# Shaping a minibinder against a cyanobacterial muramidase

The target, a muramidase sequence from Cyanobacteriota: MASVPYPAGGQAVGQELIQPEAAQGNARYALSDQRRALLETIRYAEGTWRNGSSDGYRTLYGGSLFQGLARHPEITVRRRYTSAAAGAYQFLPGTWREVAGQLRLRSFEPSNQDQAALHLIERRGALKLFDRQGLNREVVARLAPEWASLPTLRGSSHYGQPVKDYAELERFYGQALRRHALS

The starting binder, 72 residues long: DEEIDQMIKNVQKSIDEALEKFKDSGKKVKKLKKLKKKFDKKAKKAEEKGTYLSLDVFRAAYQEIADIALAN

Predicted structure:
């Protein structure tokens, strides 16, 4: 079954908690505080965190912004390297198309990008591990094939690209988790 | 240039390492050989055209290695 018990903390305005979790919108993945902190850690590593700004969701490879969230922009950027990665999780066009099809995502809006990222985390075998253990070196290493800025167990990049070291990611994750727990 | 050539060699090495690691799985070996052929073809086409592979080609290859490794 694709569904998982989704957030216990549904919000009900004016009707207390009688409304069905209509705010759930049939999202496949619940956004626990822990999962939100993980997603923000990936955005940090990919250079799209932008101090929590929603502009991260409109970020091209190389850092420029694109307009509109109806679809993946599929804009190729040429810097030292060439890439069409876009969004908060730097999705490749083909990866986005595949995951959006599987999850029936109809836009590139932030909530859909978050769902797609959680799907990729699950595809790497990291989501259940993360849910049980929190952030650790094994979780990050399982995600390294998906996101170039994440280190392998040996502390390097699959791609020969700069990576954040694990200790830096752990510190950011802890701060992010505390922010969500206190809000 | 030299950095791109090394990135190509790194992918080829990763596929070969996966082939050895999963040598007892005929299904995974078949998929890894198909991946190697596909990647080498893209690298050869880029060389013939005098162009450089995009970063996306390298990312897709590593994602596929990981997919094959996790398959049942």
């Amino acid at each position: 079954m694709a569904s998982v018990p989704y957030p216990a903390g549904g919000q009900a305005v004016g009707q207390e908690l009688i409304q069905p979790e209509a705010a759930q919108g049939n999202a496949r993945y619940a956004l626990s505080d822990q999962r939100r902190a993980l997603l923000e850690t990936i955005r940090y590593a990919e250079g799209t965190w932008r101090n929590g700004s929603s502009d991260g969701y409109r970020t091209l490879y190389g850092g420029s912004l694109f307009q509109g969230l109806a679809r993946h922009p599929e804009i190729t950027v040429r810097r030292r390297y060439t890439s069409a990665a876009a969004g908060a999780y730097q999705f490749l066009p083909g990866t986005w198309r595949e995951v959006a099809g599987q999850l029936r995502l109809r836009s590139f809006e932030p909530s859909n990008q978050d769902q797609a990222a959680l799907h990729l985390i699950e595809r790497r075998g990291a989501l259940k591990l993360f849910d049980r253990q929190g952030l650790n070196r094994e979780v990050v290493a399982r995600l390294a094939p998906e996101w170039a800025s994440l280190p392998t167990l040996r502390g390097s990049s699959h791609y020969g690209q700069p990576v954040k070291d694990y200790a830096e990611l752990e510190r950011f994750y802890g701060q992010a988790l505390r922010r969500h727990a206190l809000s | 240039d030299e950095e791109i050539d090394q990135m190509i060699k790194n992918v080829q090495k990763s596929i070969d390492e996966a082939l050895e690691k999963f040598k007892d799985s005929g299904k995974k070996v078949k998929k890894l050989k198909k991946l190697k052929k596909k990647f080498d073809k893209k690298a050869k086409k880029a060389e013939e055209k005098g162009t450089y592979l995009s970063l996306d080609v390298f990312r897709a290859a590593y994602q596929e290695i990981a997919d094959i490794a996790l398959a049942n």

The site was mostly loops, including the target's Arg80 to Ala85, Gln90, Leu92, His158 and Tyr159, with helices supplying Arg123, Arg124, Pro145 and Glu146. The binder laid its third helix across this surface, while its first helix met the target's Arg80 and Tyr81.

All structures and changes in binding described here were computed, and none was measured. Each variant was made from, and compared with, the best design so far, called the template.

## The near end and middle of helix 3

Upon D56F, the complex was predicted to form far less readily. The binder's Asp56 had hydrogen-bonded to the target's Ser83 and the backbone of Ala84, and rested against Ser83 and Leu92. With phenylalanine, no reliable binding mode emerged. A bulky ring cannot accept those hydrogen bonds and probably fitted poorly against the loop.

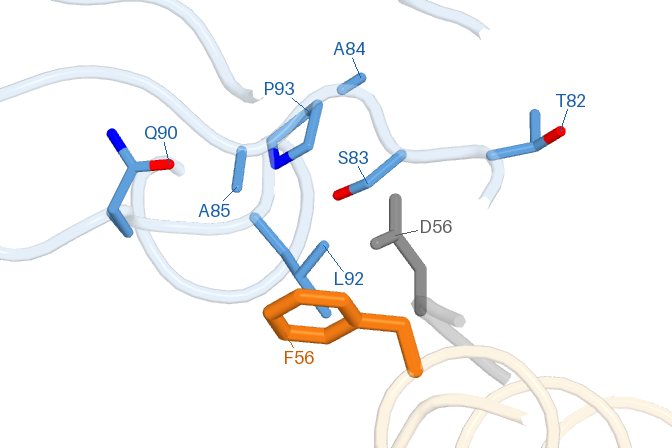
D56F beside the target's Ser83, Ala84 and Leu92, with the old side chain gray, the new one orange and target residues blue. Here and below, any dashes link polar atoms that lie close in one sampled model; the text counts only contacts that most of the models share.

Honestly, the V11A and R59K mutant looked like a big step backward in the prediction, with no convincing placement on the target. The binder's Val11, in helix 1, had no lasting target contact. Its Arg59, however, had hydrogen-bonded to the backbones of the target's Gln90 and Glu146 while lying against Leu92 and Tyr159. Lysine keeps the charge but lacks the broad guanidinium group that can bridge separate carbonyls, which made R59K the likelier culprit.

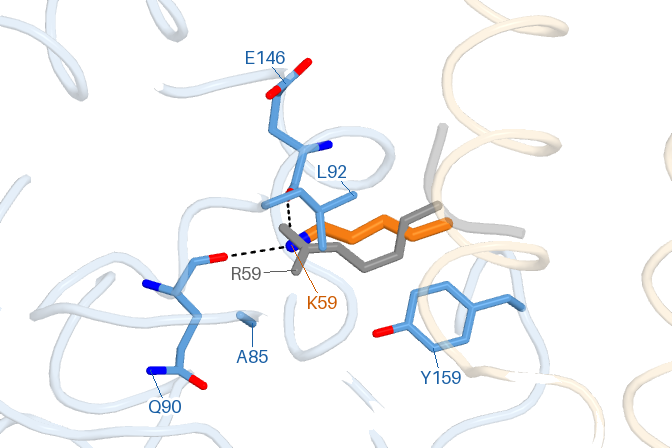
R59K among the target's Gln90, Leu92, Glu146 and Tyr159.

By the model's reckoning, the V11A and Y62R variant bound about as well as the template, which stayed in place. The binder's Tyr62 had leaned on the target's His158 and Tyr159 and hydrogen-bonded to the His158 backbone. Arginine gave up that bond but kept both neighbors and also reached Pro145 and Ala148. The target's Tyr159 gained the binder's Ala11 as a partner and lost Arg59. Gains and losses seem to have balanced.

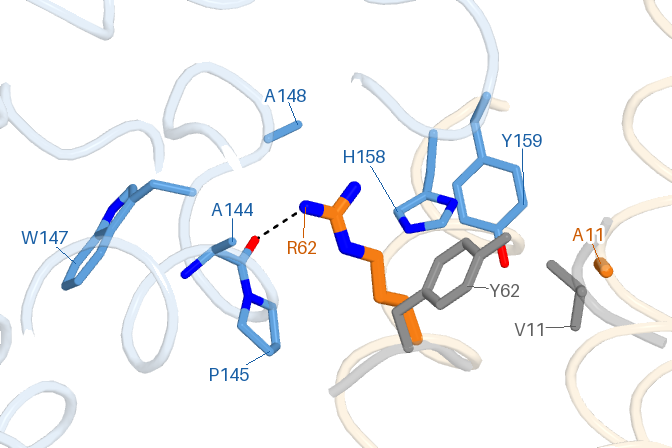
Y62R and V11A, with the target's Pro145, Ala148, His158 and Tyr159.

What happened to predicted binding with R59K and Y62R was that it fell sharply. No dependable complex remained to replace the backbone hydrogen bonds of the binder's Arg59 and Tyr62. R59K had now fared badly with each of two mutations that were tolerated together, pointing to a need for arginine's shape at 59 beyond its charge.

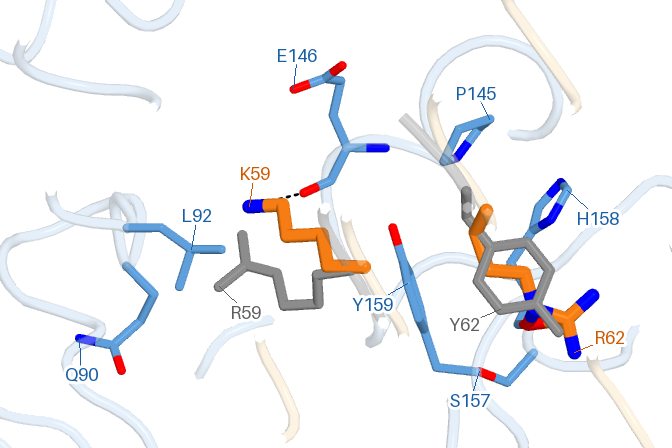
R59K and Y62R near the target's Gln90, Glu146, His158 and Tyr159.

For the D56L and R59T variant, computed affinity was far lower than the template's, and the binder's position became uncertain. Leucine cannot accept hydrogen bonds from the target's Ser83 and Ala84, and threonine is probably too short to span the Gln90 and Glu146 backbones. Either loss might have sufficed.

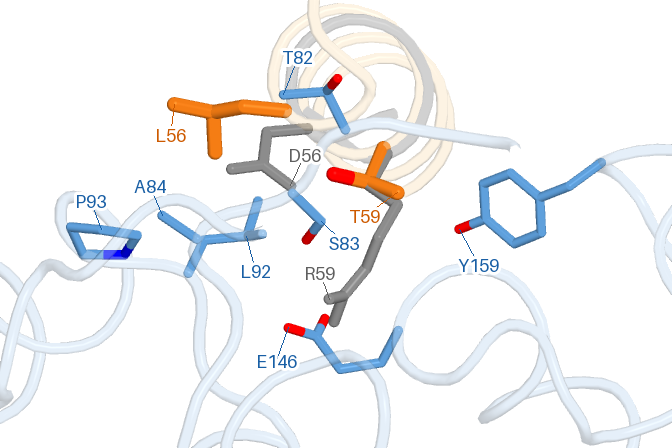
D56L and R59T laid onto the template's pose, near the target's Ser83, Ala84, Leu92 and Glu146.

Upon V11A, A60K, A61V and Y62R, the modelled complex formed more readily, and this variant became the template with all four mutations. Arg62 again traded tyrosine's hydrogen bond for packing on the target's Pro145, alongside His158 and Tyr159. The binder's Ala60 had only grazed the target's Leu92, and Ala11, Lys60 and Val61 held no consistent target contact. Since V11A and Y62R had been neutral as a pair, adding A60K and A61V apparently tipped the balance, though the contacts did not show how.

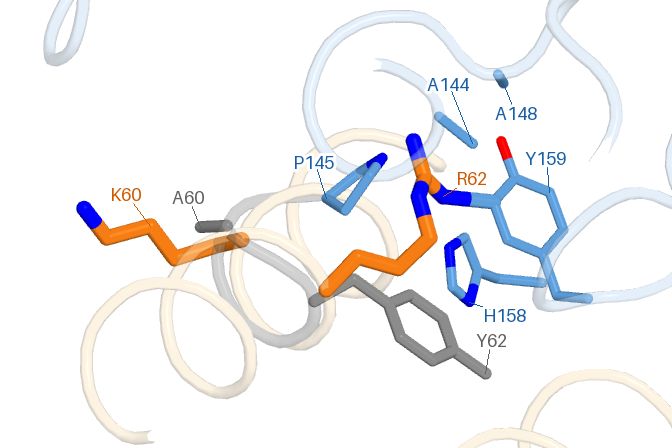
Y62R and A60K, with the target's Pro145, His158 and Tyr159.

## Polar contacts along the interface

The mutant carrying N10D, S54D, D56N and R62Y looked, frankly, like a major setback in the model, and had no trustworthy docked structure. The binder's Asn10 had been free of the target, Ser54 had rested on the target's Thr82, and position 62 simply reverted. Asparagine at 56 keeps aspartate's size but swaps an acceptor oxygen for a donor group, which may suit the target's Ser83 and Ala84 poorly. The new charges at 10 and 54 could also have contributed.

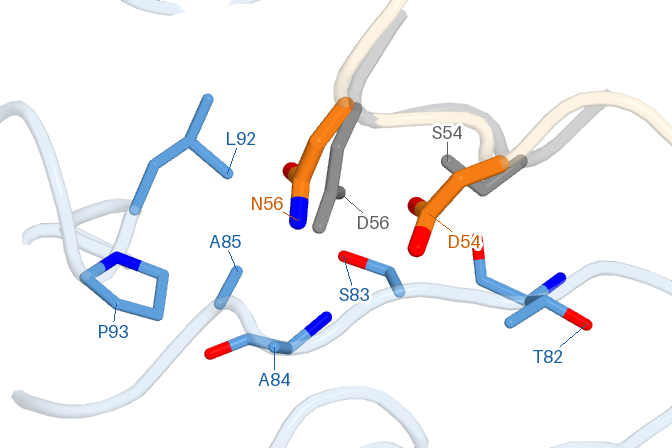
D56N and S54D laid onto the template's pose, by the target's Thr82, Ser83 and Ala84.

The model judged the variant with D1N, D56Q, A66V and D67N a much weaker binder than the template, and could not place it with assurance. The binder's Asp1 and Asp67 had formed salt bridges with the target's Arg80 and Arg124 respectively, which neutral amides cannot do. Valine added bulk where Ala66 had sat against the target's Arg124 and Pro145, and glutamine lengthened and neutralized position 56. Blame could not be apportioned, but every replacement of Asp56 had come with a collapse.

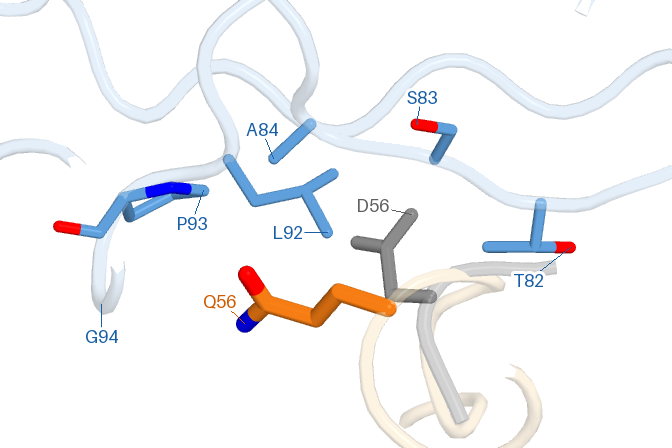
D56Q beside the target's Ser83, Ala84 and Leu92.

With E3K, S14P, D67E and L70R, predicted binding went down steeply, leaving no well-defined complex. The binder's Glu3 had paired with the target's Arg80 and hydrogen-bonded to Tyr81, while Asp67 and Leu70 had both engaged the target's Arg124. Lys3 and Arg70 would put positive charges beside those arginines, and Glu67 lengthened the acid. Ser14 had no regular target contact, but proline there could have kinked helix 1.

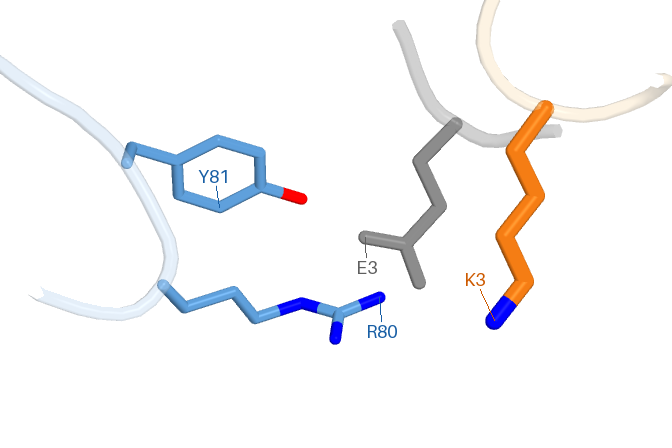
E3K laid onto the template's pose, next to the target's Arg80 and Tyr81.

The Q63V variant had higher computed affinity than the template and replaced it. The binder's Gln63 had hydrogen-bonded to the target's Thr95 and Glu146, whereas valine simply packed against Glu146. The binder's Arg62 gained a hydrogen bond to the target's Pro145 backbone, and Ala66 lost touch with Arg124. Glutamine's bonds may have barely repaid the cost of shedding water, and a compact side chain perhaps let the helix settle better.

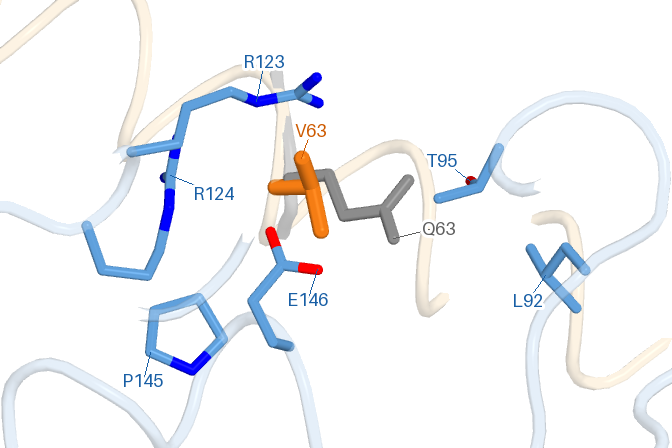
Q63V with the target's Thr95, Pro145 and Glu146.

## The flanks and the Tyr159 loop

Upon D1W and S14I, the complex was expected to form less readily. Tryptophan gave up Asp1's salt bridge to the target's Arg80 and found no stable partner. Where the binder's Ser14 had brushed the target's Tyr159, isoleucine packed on His158, and the binder's Asp67 picked up a salt bridge to the target's Arg123. These new contacts did not explain the decline; an exposed tryptophan or a poorly fitting isoleucine might.

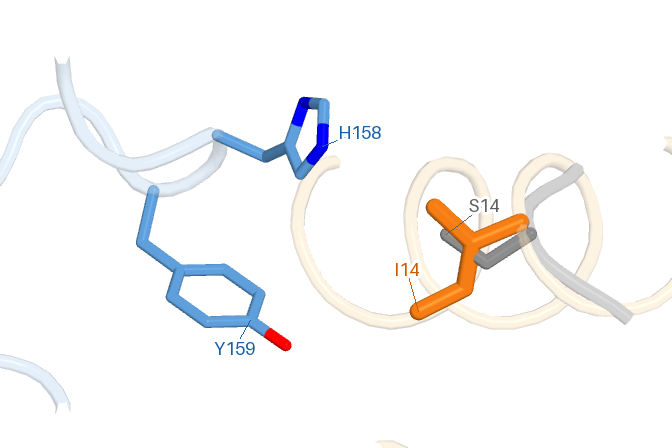
S14I near the target's His158 and Tyr159.

In truth, the I65F and D67L mutant looked like a severe reverse in the calculation, with no credible bound arrangement. Leucine removed the acid that had paired with the target's Arg124. The binder's Ile65 had only skimmed the target's Tyr159, so a larger ring might have crowded that loop or the binder's own core. The two effects could not be separated.

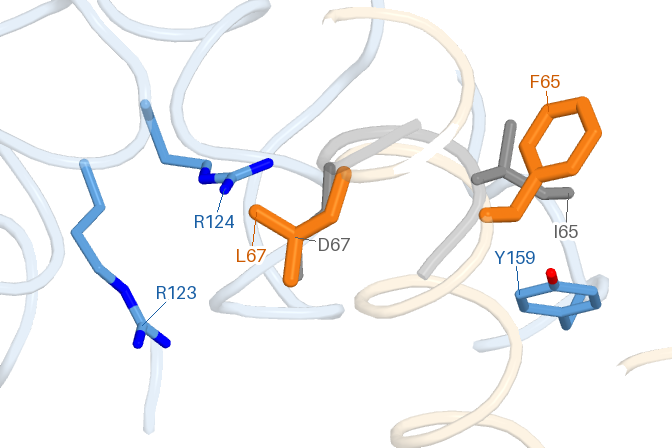
D67L and I65F, with the target's Arg123, Arg124 and Tyr159.

As the model had it, the M7I and L70Y variant bound far more weakly than the template. The binder's Met7 had lain against the target's Tyr159, while isoleucine met Tyr81 instead. At the other flank, Leu70 had packed on the target's Arg124, but tyrosine made only glancing contact with Arg142. Losing either nonpolar contact may have loosened the interface.

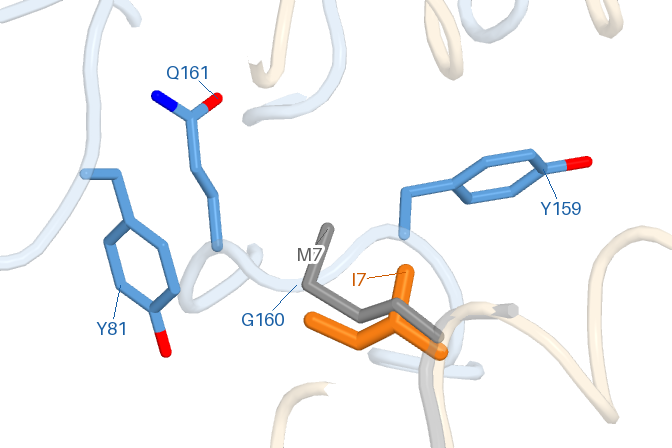
M7I with the target's Tyr81 and Tyr159.

With R59M and V61I, modelled binding dropped a long way. Methionine still packed on the target's Leu92 but could not make Arg59's hydrogen bonds to the Gln90 and Glu146 backbones. Ile61, like valine before it, hardly reached the target's Tyr159, and the binder's Met7 gained contact with the target's Tyr81. As with lysine and threonine, the missing guanidinium was the most plausible cause.

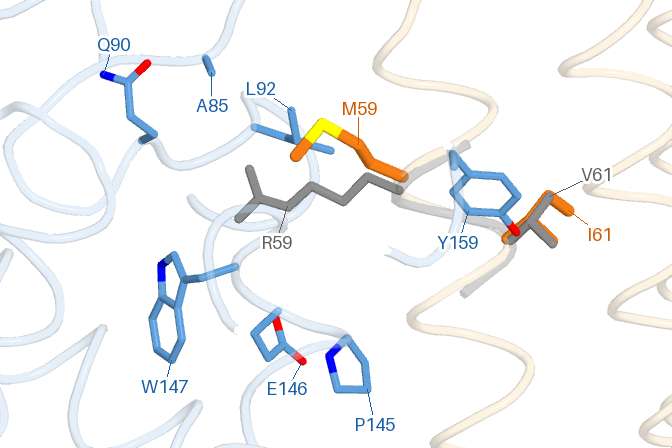
R59M and V61I among the target's Gln90, Leu92, Glu146 and Tyr159.

For the D1S and Y52D variant, predicted affinity was higher than the template's, and both mutations were kept. Serine gave up Asp1's salt bridge to the target's Arg80, and binder loop position 52 held no sustained target contact before or after. The binder's Asp67 gained a salt bridge to the target's Arg123, but that had also happened with D1W and S14I, so the contacts left the improvement unexplained. The bridge from position 1, at least, appeared dispensable.

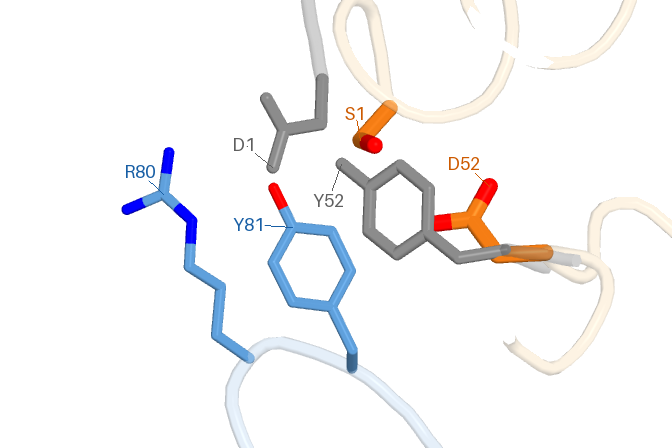
D1S and Y52D, with the target's Arg80 and Tyr81.

## The interface as a whole

The best design carried D1S, V11A, Y52D, A60K, A61V, Y62R and Q63V. It had a confidently modelled interface and was predicted to bind far better than the start.

Its sequence: SEEIDQMIKNAQKSIDEALEKFKDSGKKVKKLKKLKKKFDKKAKKAEEKGTDLSLDVFRKVRVEIADIALAN

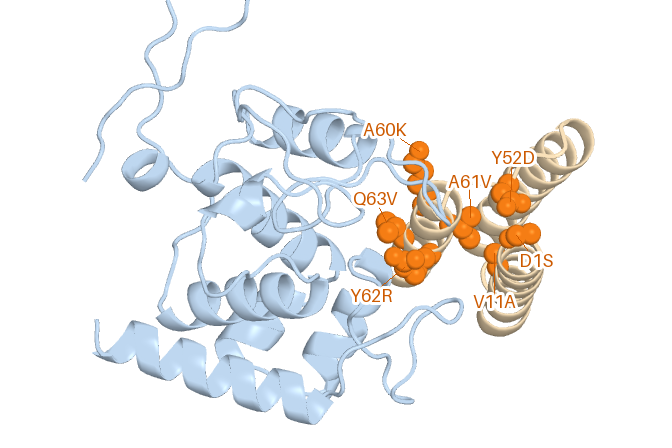
The final complex, with the target pale blue, the binder pale orange and the side chains that differ from the start as orange spheres.

The predictions favored a binder anchored to the target's backbone, with Asp56 accepting hydrogen bonds from Ser83 and Ala84, and Arg59 bridging Gln90 and Glu146. They also favored a compact valine at 63 against the target's Glu146. Arginine or tyrosine could serve at 62, beside the target's His158 and Tyr159.

At the flanks, the favored design kept acids facing the target's arginines, Glu3 at Arg80 and Asp67 at Arg123 and Arg124. Its Ile4 and Leu55 covered the target's Tyr81, with Leu55 also bonding backbone to backbone with Thr82. Its Ala11 and Phe58 met the target's Tyr159, Lys60 lay on Leu92, Ala66 on Pro145 and Leu70 on Arg124.

The predictions argued most strongly against replacing Asp56 or Arg59, even conservatively. Less certainly, because the mutations came in groups, they disfavored altering Asp67, Met7 or Leu70, putting positive charge opposite the target's arginines, and placing proline within helix 1.